The target is a putative SPP1-family phage head-tail adaptor from Rhizobiaceae: MRTDTIDPGRMTARMELERPVDTPDGQGGISRAFVSAGALWTLIEPRVALITERAGEKIEHLEHDVWIRHRTDVSVGMRFRKGARLLAILSAFDPDESRRYLVCRCRETLR

The starting binder is an antibody Fv: VH: QVQLVQSGSELKKPGASVRISCKASGYTFTDYTINWVRQAPGQGLEWMGWINADTGKLTYAQAFTGRFVFSLDTSVNTAYLQINSLEAGDTAVYYCARMDRPGNEYEDYWGQGTLVTVSS VL: QSALTQPPSASGSPGQSVTISCTGTSSDVVFWAFVSWYQQHPGSAPKLIIYEVSERPSGVPDRFSGSKSGNTASLTVSGLQAEDEADYYCSSLTRSLDDVFGGGTKLTVL

Predicted structure:
């Protein structure tokens, strides 16, 4: 399996932007699925690998800054997908106020 | 119906100033950034910089710091490029453009261009 | 001069395909996720024909396609027609967040 771009500090990838859709499950809860909001090219900048501990169990997280073209339909709760790889969007901002780009702070849980 | 309409061509002498207008219509002017692009006769495109129509924040490309000034009048949805102390090398067509769109409505829009001719 | 290098000219016969390259000096200079292509006919403003490497704006025929590999982006015009005779510019974003255009390629339809 190949990456689309090799950059030692940055990675370019074709990813699917996904929006959560919650539906009732018929038992008073919800069932969450994701629908595509389109595929796009991303620039992924790794930021940090974190290990947290919950009840004696280690959980590894990767945080990334994901650069995309500026758009208004990106919000917390959405995610980027490439295969089994999921990057949950935690926040999004315009880094230079040029309205050309959006930086999405993302978290990937490796377990 | 998005349009960017620029002011007409200009013939100037070295040392003069010129101000090019770029009037926007058909969209919410303050939601976008205006880019300026130069094209000297027979040559390629040069990005000059941008100005955010909401905040007035701007950037000039390195070659265009000094004599080139971007400004706005949001009351009439108009961006301006002023070129001071004109030189013969400033002879070019100058474009305003709205290059990026948020979301899935990605289209760019360019003004028709303004020819500035600087000659003795 | 430009961080993006294009051949100065390209040509093809009607109905054929032609590919125009756009090569960066290194992958650290430009963000290859943000490559765009512009078409410019004489006397007219440029028109966006490809954005984000491979996406077409509404109204651009699907015979225009874009791709990238490494530090090279490519524009392919298939089913070449006389009206495709124009200048073509690639554009991208540098690591300093400056926009940059390639030097342009004059496409001639033979």
């Amino acid at each position: 399996m190949r990456t689309d771009t090799i950059d030692p500090g940055r990675m370019t990838a074709r990813m699917e932007l996904e929006r959560p859709v919650d539906t009732p499950d018929g038992q008073g809860g919800i069932s969450r699925a994701f629908v595509s909001a389109g595929a796009l090219w991303t620039l992924i900048e790794p930021r940090v690998a974190l290990i947290t501990e919950r009840a004696g169990e280690k959980i590894e997280h990767l945080e990334h800054d994901v650069w995309i073209r500026h758009r208004t339909d990106v919000s917390v709760g959405m995610r980027f997908r490439k295969g089994a790889r999921l990057l949950a969007i935690l926040s999004a901002f315009d880094p230079d106020e040029s309205r050309r780009y959006l930086v999405c702070r993302c978290r990937e849980t490796l377990r | 119906q998005v349009q960017l309409v620029q002011s007409g061509s200009e013939l100037k002498k070295p040392g003069a100033s010129v101000r090019i207008s770029c009037k926007a219509s058909g969209y919410t002017f303050t939601d976008y950034t205006i880019n300026w692009v130069r094209q000297a006769p027979g040559q390629g495109l040069e990005w000059m910089g941008w100005i955010n129509a909401d905040t007035g924040k701007l950037t000039y490309a390195q070659a265009f710091t000094g004599r080139f000034v971007f400004s706005l009048d949001t009351s009439v949805n108009t961006a301006y490029l002023q070129i001071n102390s004109l030189e013969a090398g400033d002879t070019a067509v100058y474009y305003c453009a709205r290059m990026d769109r948020p979301g899935n409505e990605y289209e760019d829009y360019w003004g028709q261009g303004t020819l500035v001719t600087v000659s003795s | 001069q430009s961080a993006l290098t294009q051949p100065p000219s390209a040509s093809g016969s009607p109905g054929q395909s032609v590919t125009i390259s756009c090569t960066g000096t290194s992958s650290d200079v430009v963000f290859w996720a943000f490559v765009s292509w512009y078409q410019q006919h004489p006397g007219s403003a440029p028109k966006l024909i490809i954005y984000e490497v491979s996406e077409r704006p509404s109204g651009v025929p699907d015979r225009f396609s874009g791709s990238k590999s490494g530090n090279t982006a490519s524009l392919t015009v298939s089913g070449l027609q006389a009206e495709d005779e124009a200048d073509y510019y690639c554009s991208s974003l540098t690591r300093s967040l400056d926009d940059v255009f390639g030097g342009g390629t004059k496409l001639t339809v033979l």

The site combines strand residues, including W41, L43, W67, R69 and Y101, with loops at H70–T72 and D96–R100. Binder residues are labelled VH or VL and numbered sequentially along each chain; unlabelled residues are the target's. At the start, VH reaches E97, S98 and R99, while VL covers the aromatic strand residues and forms salt bridges with R14 and R100. Every structure and binding change here comes from a model's predictions, not from measurement.

Round 1. If VH N35D+P102K and VL D99L are engineered into this binder, the target is predicted to find it a tighter partner. VL D99L gives up the salt bridge to R100, and VL L97 loses its backbone hydrogen bond to that arginine. However, VH D35 now pairs with R100, where the neutral asparagine had no stable contact. VH P102 grazed H70 and T72, and its lysine replacement makes no lasting contact. R100 may be better served from the VH side, though the mutations cannot be credited separately. All three carry forward.

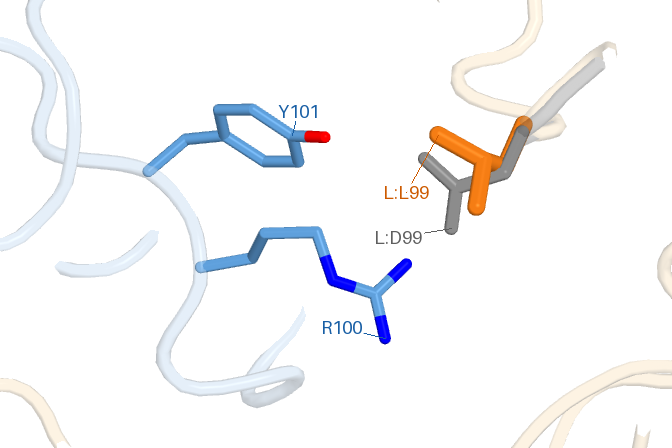
VL D99L beside R100 and Y101, with the old side chain gray, the new one orange and target residues blue. Here and below, any dashes link polar atoms that lie close in one sampled model; the text counts only contacts that most of the models share.

Round 2 looks at VH T33H+VL E52M. Predicted call: greatly reduces binding. In the running best, VH T33 hydrogen-bonds to the S98 backbone and VL E52 lies against R69. The variant cannot be placed reliably on the target, so its contacts are unknown. A bulky ring may not fit the threonine's place, or R69 may miss its acidic neighbour. Neither mutation is kept.

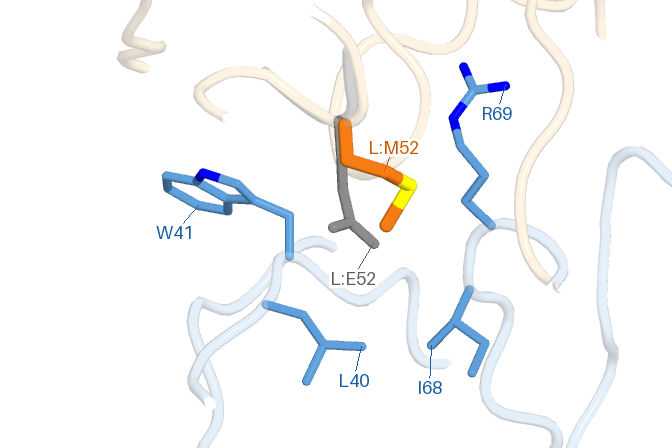
VL E52M, overlaid on the earlier design's pose, near L40, W41, I68 and R69.

Round 3. Seemingly, the VL S26F+Y51Q variant's predicted affinity is about the same as that of the running best. Neither original residue had a stable contact. VL F26 now brushes T5, I6 and D7, and VL Q51 rests against R69. Added contact does not necessarily bring a gain, and the running best stands.

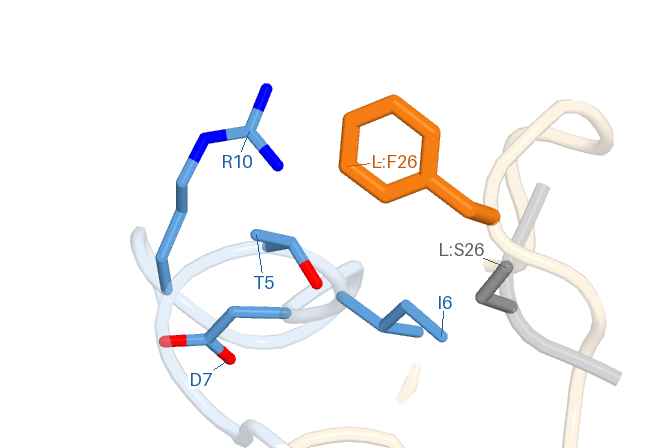
VL S26F near T5, I6, D7 and R10.

Round 4. What happens to modelled binding with VH M99Y+R101H and VL V53I+L99W is that it goes up. VH Y99 and VL W99 both pack against R100, which their predecessors did not engage. VH R101 only skimmed R69, H70 and R99, whereas the histidine settles against H70 and R99. VL I53 keeps the valine's contact with W41. Aromatic rings suit arginine's flat, charged end, and removing a positive charge from this basic patch plausibly helps too. All four carry forward.

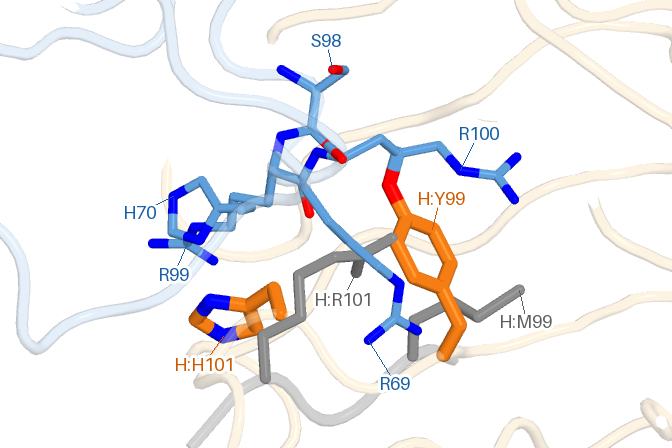
VH R101H+M99Y with R69, H70, S98, R99 and R100.

Round 5. With VH D54E+VL S54D built in, the target should find a tighter partner, according to the prediction. VH E54 keeps the salt bridge to R99 and, being one carbon longer, also lies along that side chain. VL D54 retains the serine's hydrogen bond to W41 and adds packing. Elsewhere, VH H101 gains a main-chain hydrogen bond with the R71 backbone. Both mutations extend existing interactions, and both are kept.

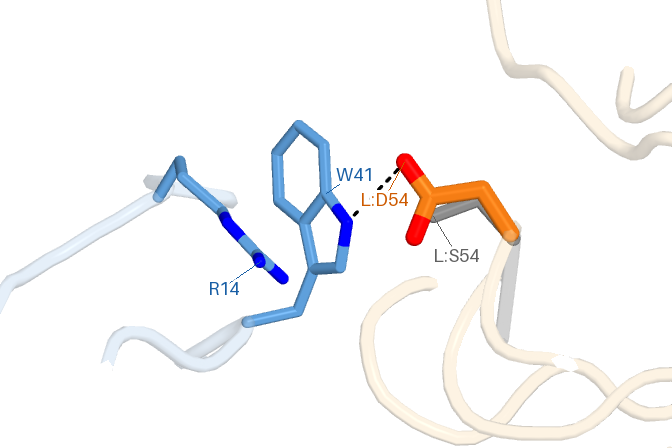
VL S54D beside R14 and W41.

Round 6 tests VH E54D+VL W99D. Predicted call: reduces binding. VH D54 still pairs with R99 but no longer packs against it. VL D99 trades ring packing for a salt bridge to R100, and the VL L97 backbone bond returns. Meanwhile, VH D35 and VH Y99 lose hold of R100, and VH H101 loses its bond to R71. The two aspartates may be competing for one arginine. The running best stays.

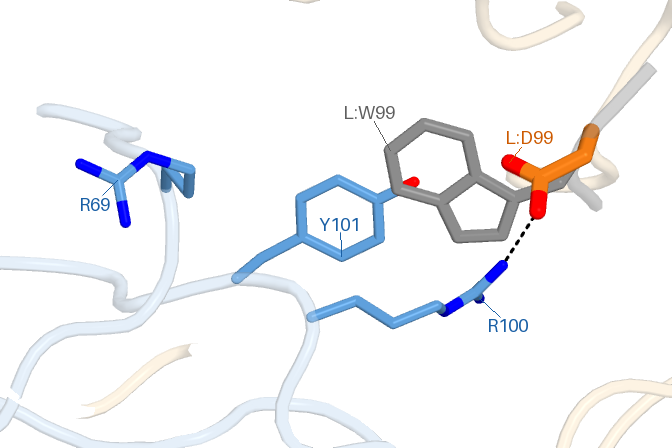
VL W99D with R69, R100 and Y101.

Round 7. The VL F31P+F34V variant's computed affinity appears far lower than that of the running best. VL F31 covered R10, L43 and W67, but proline merely grazes T12. VL F34 spanned W67, I68, R69 and Y101, while valine reaches only R69, through packing and a backbone hydrogen bond. VL W32 and VL L97 pick up some packing, but backbone bonds from VH H101 and VH K102 to H70–T72 disappear. The smaller residues probably fit this broad surface poorly, and both are discarded.

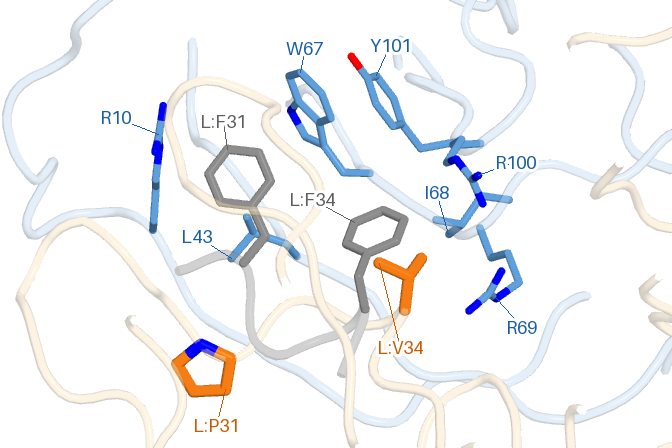
VL F31P+F34V facing R10, L43, W67, I68, R69 and Y101.

Round 8. With VH D108E+VL D98Q, predicted binding goes up. Neither position has a stable target contact before or after. Elsewhere, VL E52 gains a salt bridge to R69 and VL W99 packs against Y101, while VL L93 leaves W67. An indirect adjustment of the loops is possible, but the mutated residues' own contacts do not explain the gain. Both carry forward.

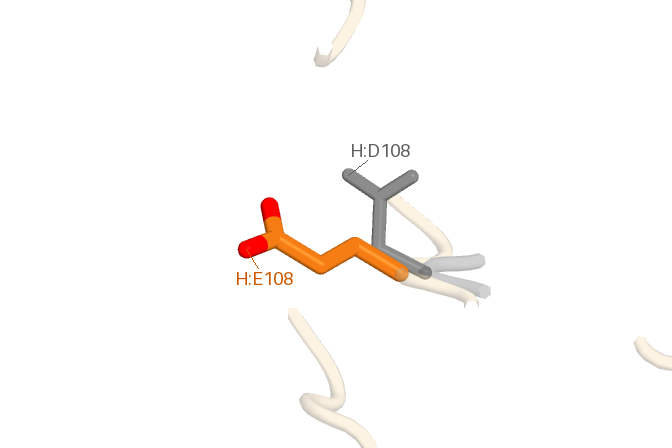
VH D108E, with no target residue close enough to draw.

Round 9. If VH D31E+T55K and VL E52Y+R95D are introduced, the target is expected to find a looser partner. VH E31 preserves the backbone bond to R99, and VH K55, like the threonine, hardly reaches E97. VL D95 turns a like-charge encounter with R10 into a salt bridge, but VL Y52 loses the bridge to R69 while still packing there. New backbone bonds form to R69 and R10, and those to R71 and T72 vanish. The losses seem to outweigh the better charge match at R10, and the set is dropped.

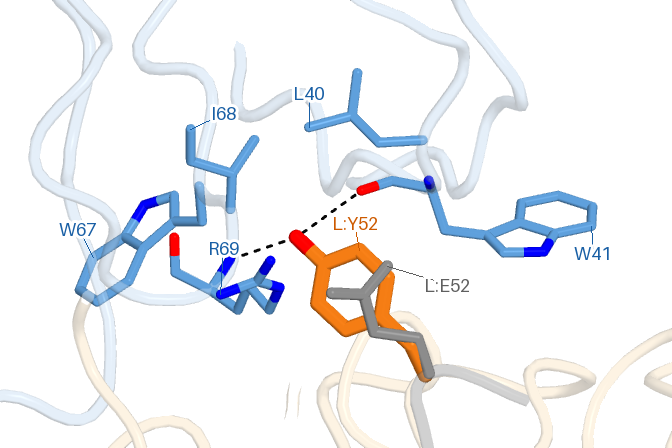
VL E52Y near L40, W41, W67, I68 and R69.

Round 10 examines VH Y106F+VL Y51S. Predicted call: weakens binding. VH F106 packs against R69 as the tyrosine did, and VL position 51 stays at that arginine's fringe. VH K102, however, loses its backbone bonds to T72. The tyrosines may help support CDR-H3, though the direct contacts leave the decline unexplained. Both tyrosines stay.

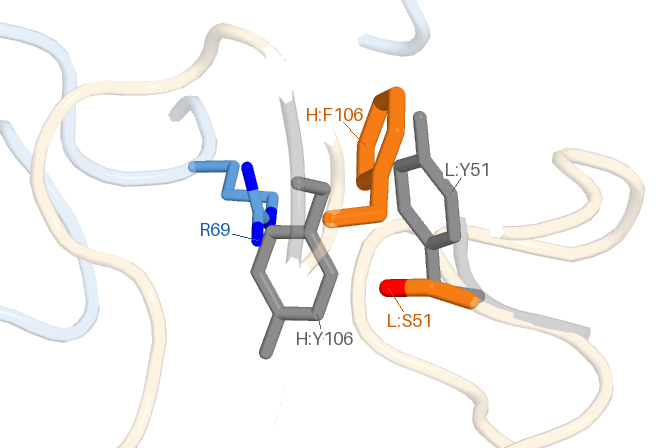
VH Y106F+VL Y51S around R69.

Round 11. Seemingly, modelled affinity with VH Y32T+K57R and VL D28R+L97Y is far below that of the running best. VH R57 adds a salt bridge to its packing on E97, and VL Y97 extends the leucine's coverage from W67 to Y101. VH position 32 still only skims R99, and the previously uninvolved VL position 28 now brushes D4. Against this, VH E54 stops packing on R99, and VH H101 gains R69 packing but loses its backbone bonds to H70 and R71. Local gains may come at the cost of overall fit. None is kept.

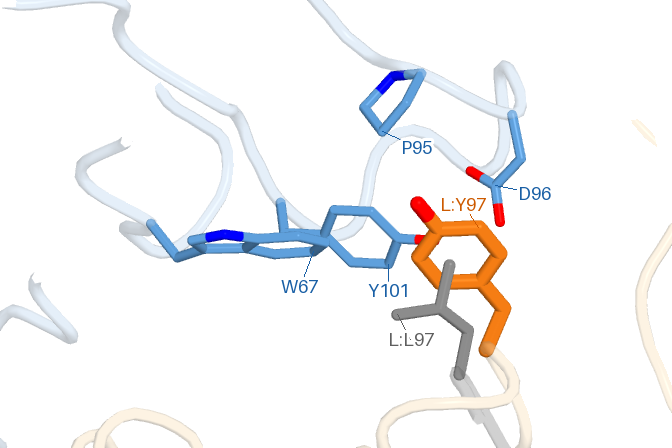
VL L97Y with W67, P95, D96 and Y101.

Round 12. What happens to predicted binding with VH T55R+Y99E is that it falls sharply. VH R55 turns a glancing contact with E97 into a salt bridge, and VH E99 both packs and pairs with R100. Yet VH E54 loses its R99 packing, and VH H101 swaps its backbone bonds to H70 and R71 for side-chain bonds to the H70 and R99 backbones. Another acid near VH D35 may replace the ring poorly, even with charges matched. The running best holds.

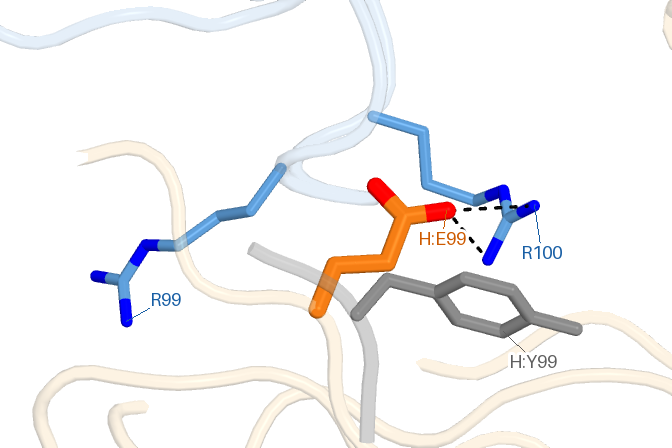
VH Y99E beside R99 and R100.

Round 13. Engineer in VL F31Y+F34H, and the target is predicted to find a much looser partner. VL Y31 keeps the contacts with L43 and W67, while VL H34 retains I68 and Y101 but loses W67. VL K68 gains a hydrogen bond to T12 and VL L97 reaches D96, but backbone bonds to H70–T72 break. More polar rings may suit this largely hydrophobic patch less well. The phenylalanines remain.

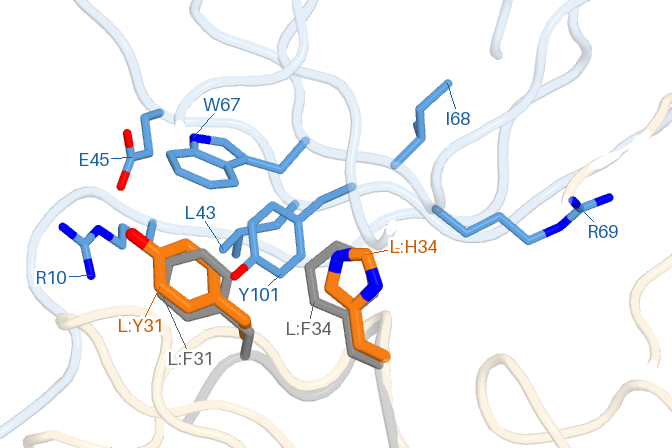
VL F31Y+F34H facing L43, W67, I68, R69 and Y101.

Round 14 looks at VH D31K+VL I53V. Predicted call: strongly reduces binding. VH K31 keeps the backbone bond to R99, and VL V53 still packs against W41. VH N104 gains a backbone bond to R69 and VL D54 pairs with R14, but VH H101 loses its R99 packing and its backbone bonds to H70 and R71. Repulsion between the lysine and R99 is plausible, although the smaller valine may contribute. Both are set aside.

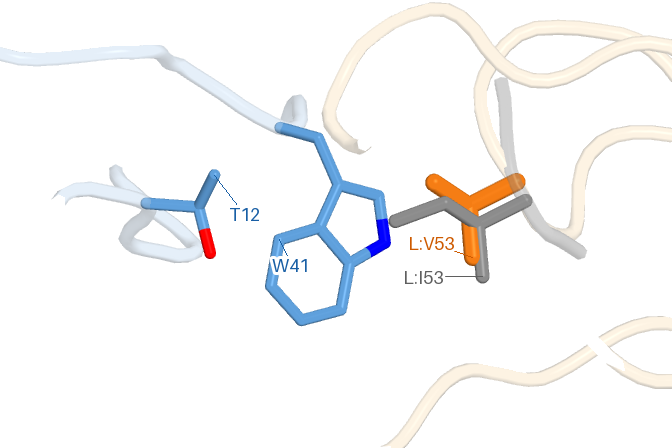
VL I53V near T12 and W41.

Round 15. The VL D28K+F34W variant's expected affinity seems far lower than that of the running best. VL position 28 has no stable contact either way. VL W34 keeps W67, I68 and Y101 and adds R69, and VL E52 gains a backbone bond to W41. VH H101 again loses its R99 packing and its bonds to H70 and R71. The larger ring may shift the Fv, or the added positive charge may be unwelcome on this arginine-rich face. Neither carries forward.

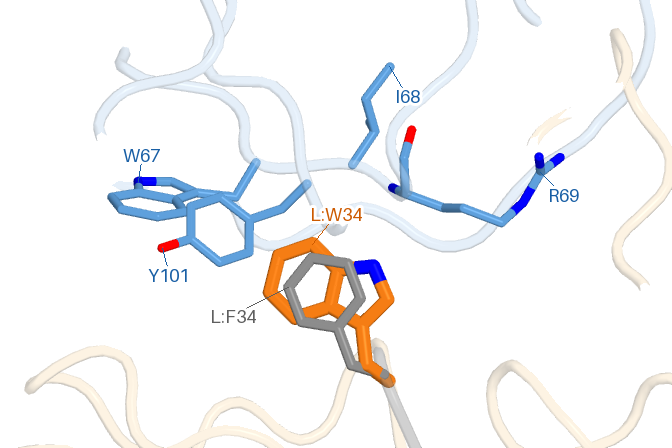
VL F34W against W67, I68, R69 and Y101.

Round 16. With VH Y99M+K102P and VL W99D, computed binding drops steeply. VH M99 abandons R100, and VH P102 loses the lysine's packing and backbone bonds at T72. VL D99 replaces ring packing with a salt bridge to R100 and a hydrogen bond to Y101. VL L97 reaches D96, while VH H101 loses its R99 packing and its bonds to H70 and R71. Proline has no backbone NH to donate, which may compound the loss of both rings. The running best is unchanged.

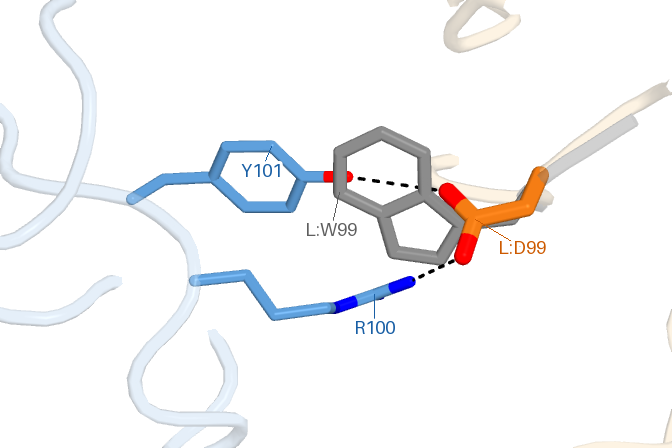
VL W99D beside R100 and Y101.

The overall best is the round 8 design, carrying VH N35D+D54E+M99Y+R101H+P102K+D108E and VL V53I+S54D+D98Q+D99W. It has a confidently modelled interface and is predicted to bind far better than the start. Its sequence is: VH: QVQLVQSGSELKKPGASVRISCKASGYTFTDYTIDWVRQAPGQGLEWMGWINAETGKLTYAQAFTGRFVFSLDTSVNTAYLQINSLEAGDTAVYYCARYDHKGNEYEEYWGQGTLVTVSS VL: QSALTQPPSASGSPGQSVTISCTGTSSDVVFWAFVSWYQQHPGSAPKLIIYEIDERPSGVPDRFSGSKSGNTASLTVSGLQAEDEADYYCSSLTRSLQWVFGGGTKLTVL

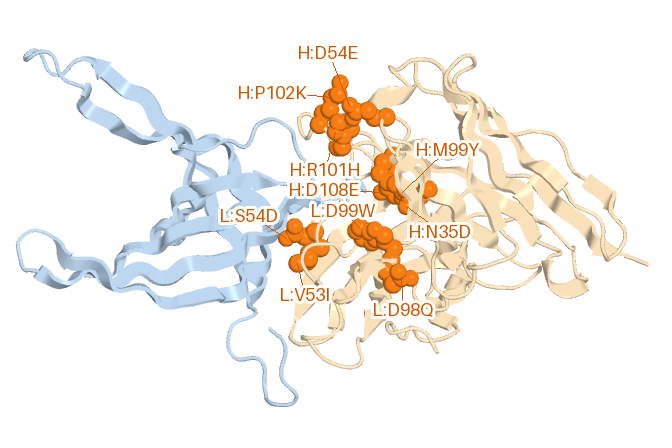
The whole final complex, with the target pale blue, the binder pale orange and side chains that differ from the start as orange spheres.

Since the mutations came in groups, the preferences at single positions are inferences. The predictions favor meeting the target's arginines with both acids and rings: VH D35, VH Y99 and VL W99 around R100, VH E54 and VH H101 at R99, and VL E52 and VH Y106 at R69. On the hydrophobic strands, they favor phenylalanine at VL 31 and VL 34, with VL I53 and the hydrogen-bonding VL D54 against W41. A small polar residue at VH 33 serves the S98 backbone.

They also favor CDR-H3 lying along H70–T72, held by the backbones of VH H101 and VH K102. Every weaker variant from round 6 onward loses some of those bonds, whether as cause or symptom. The changes to avoid are smaller, larger or more polar replacements for the VL phenylalanines, acids in place of the rings at R100, positive charge beside R99, and new salt bridges that cost the interface its packing and backbone pairing.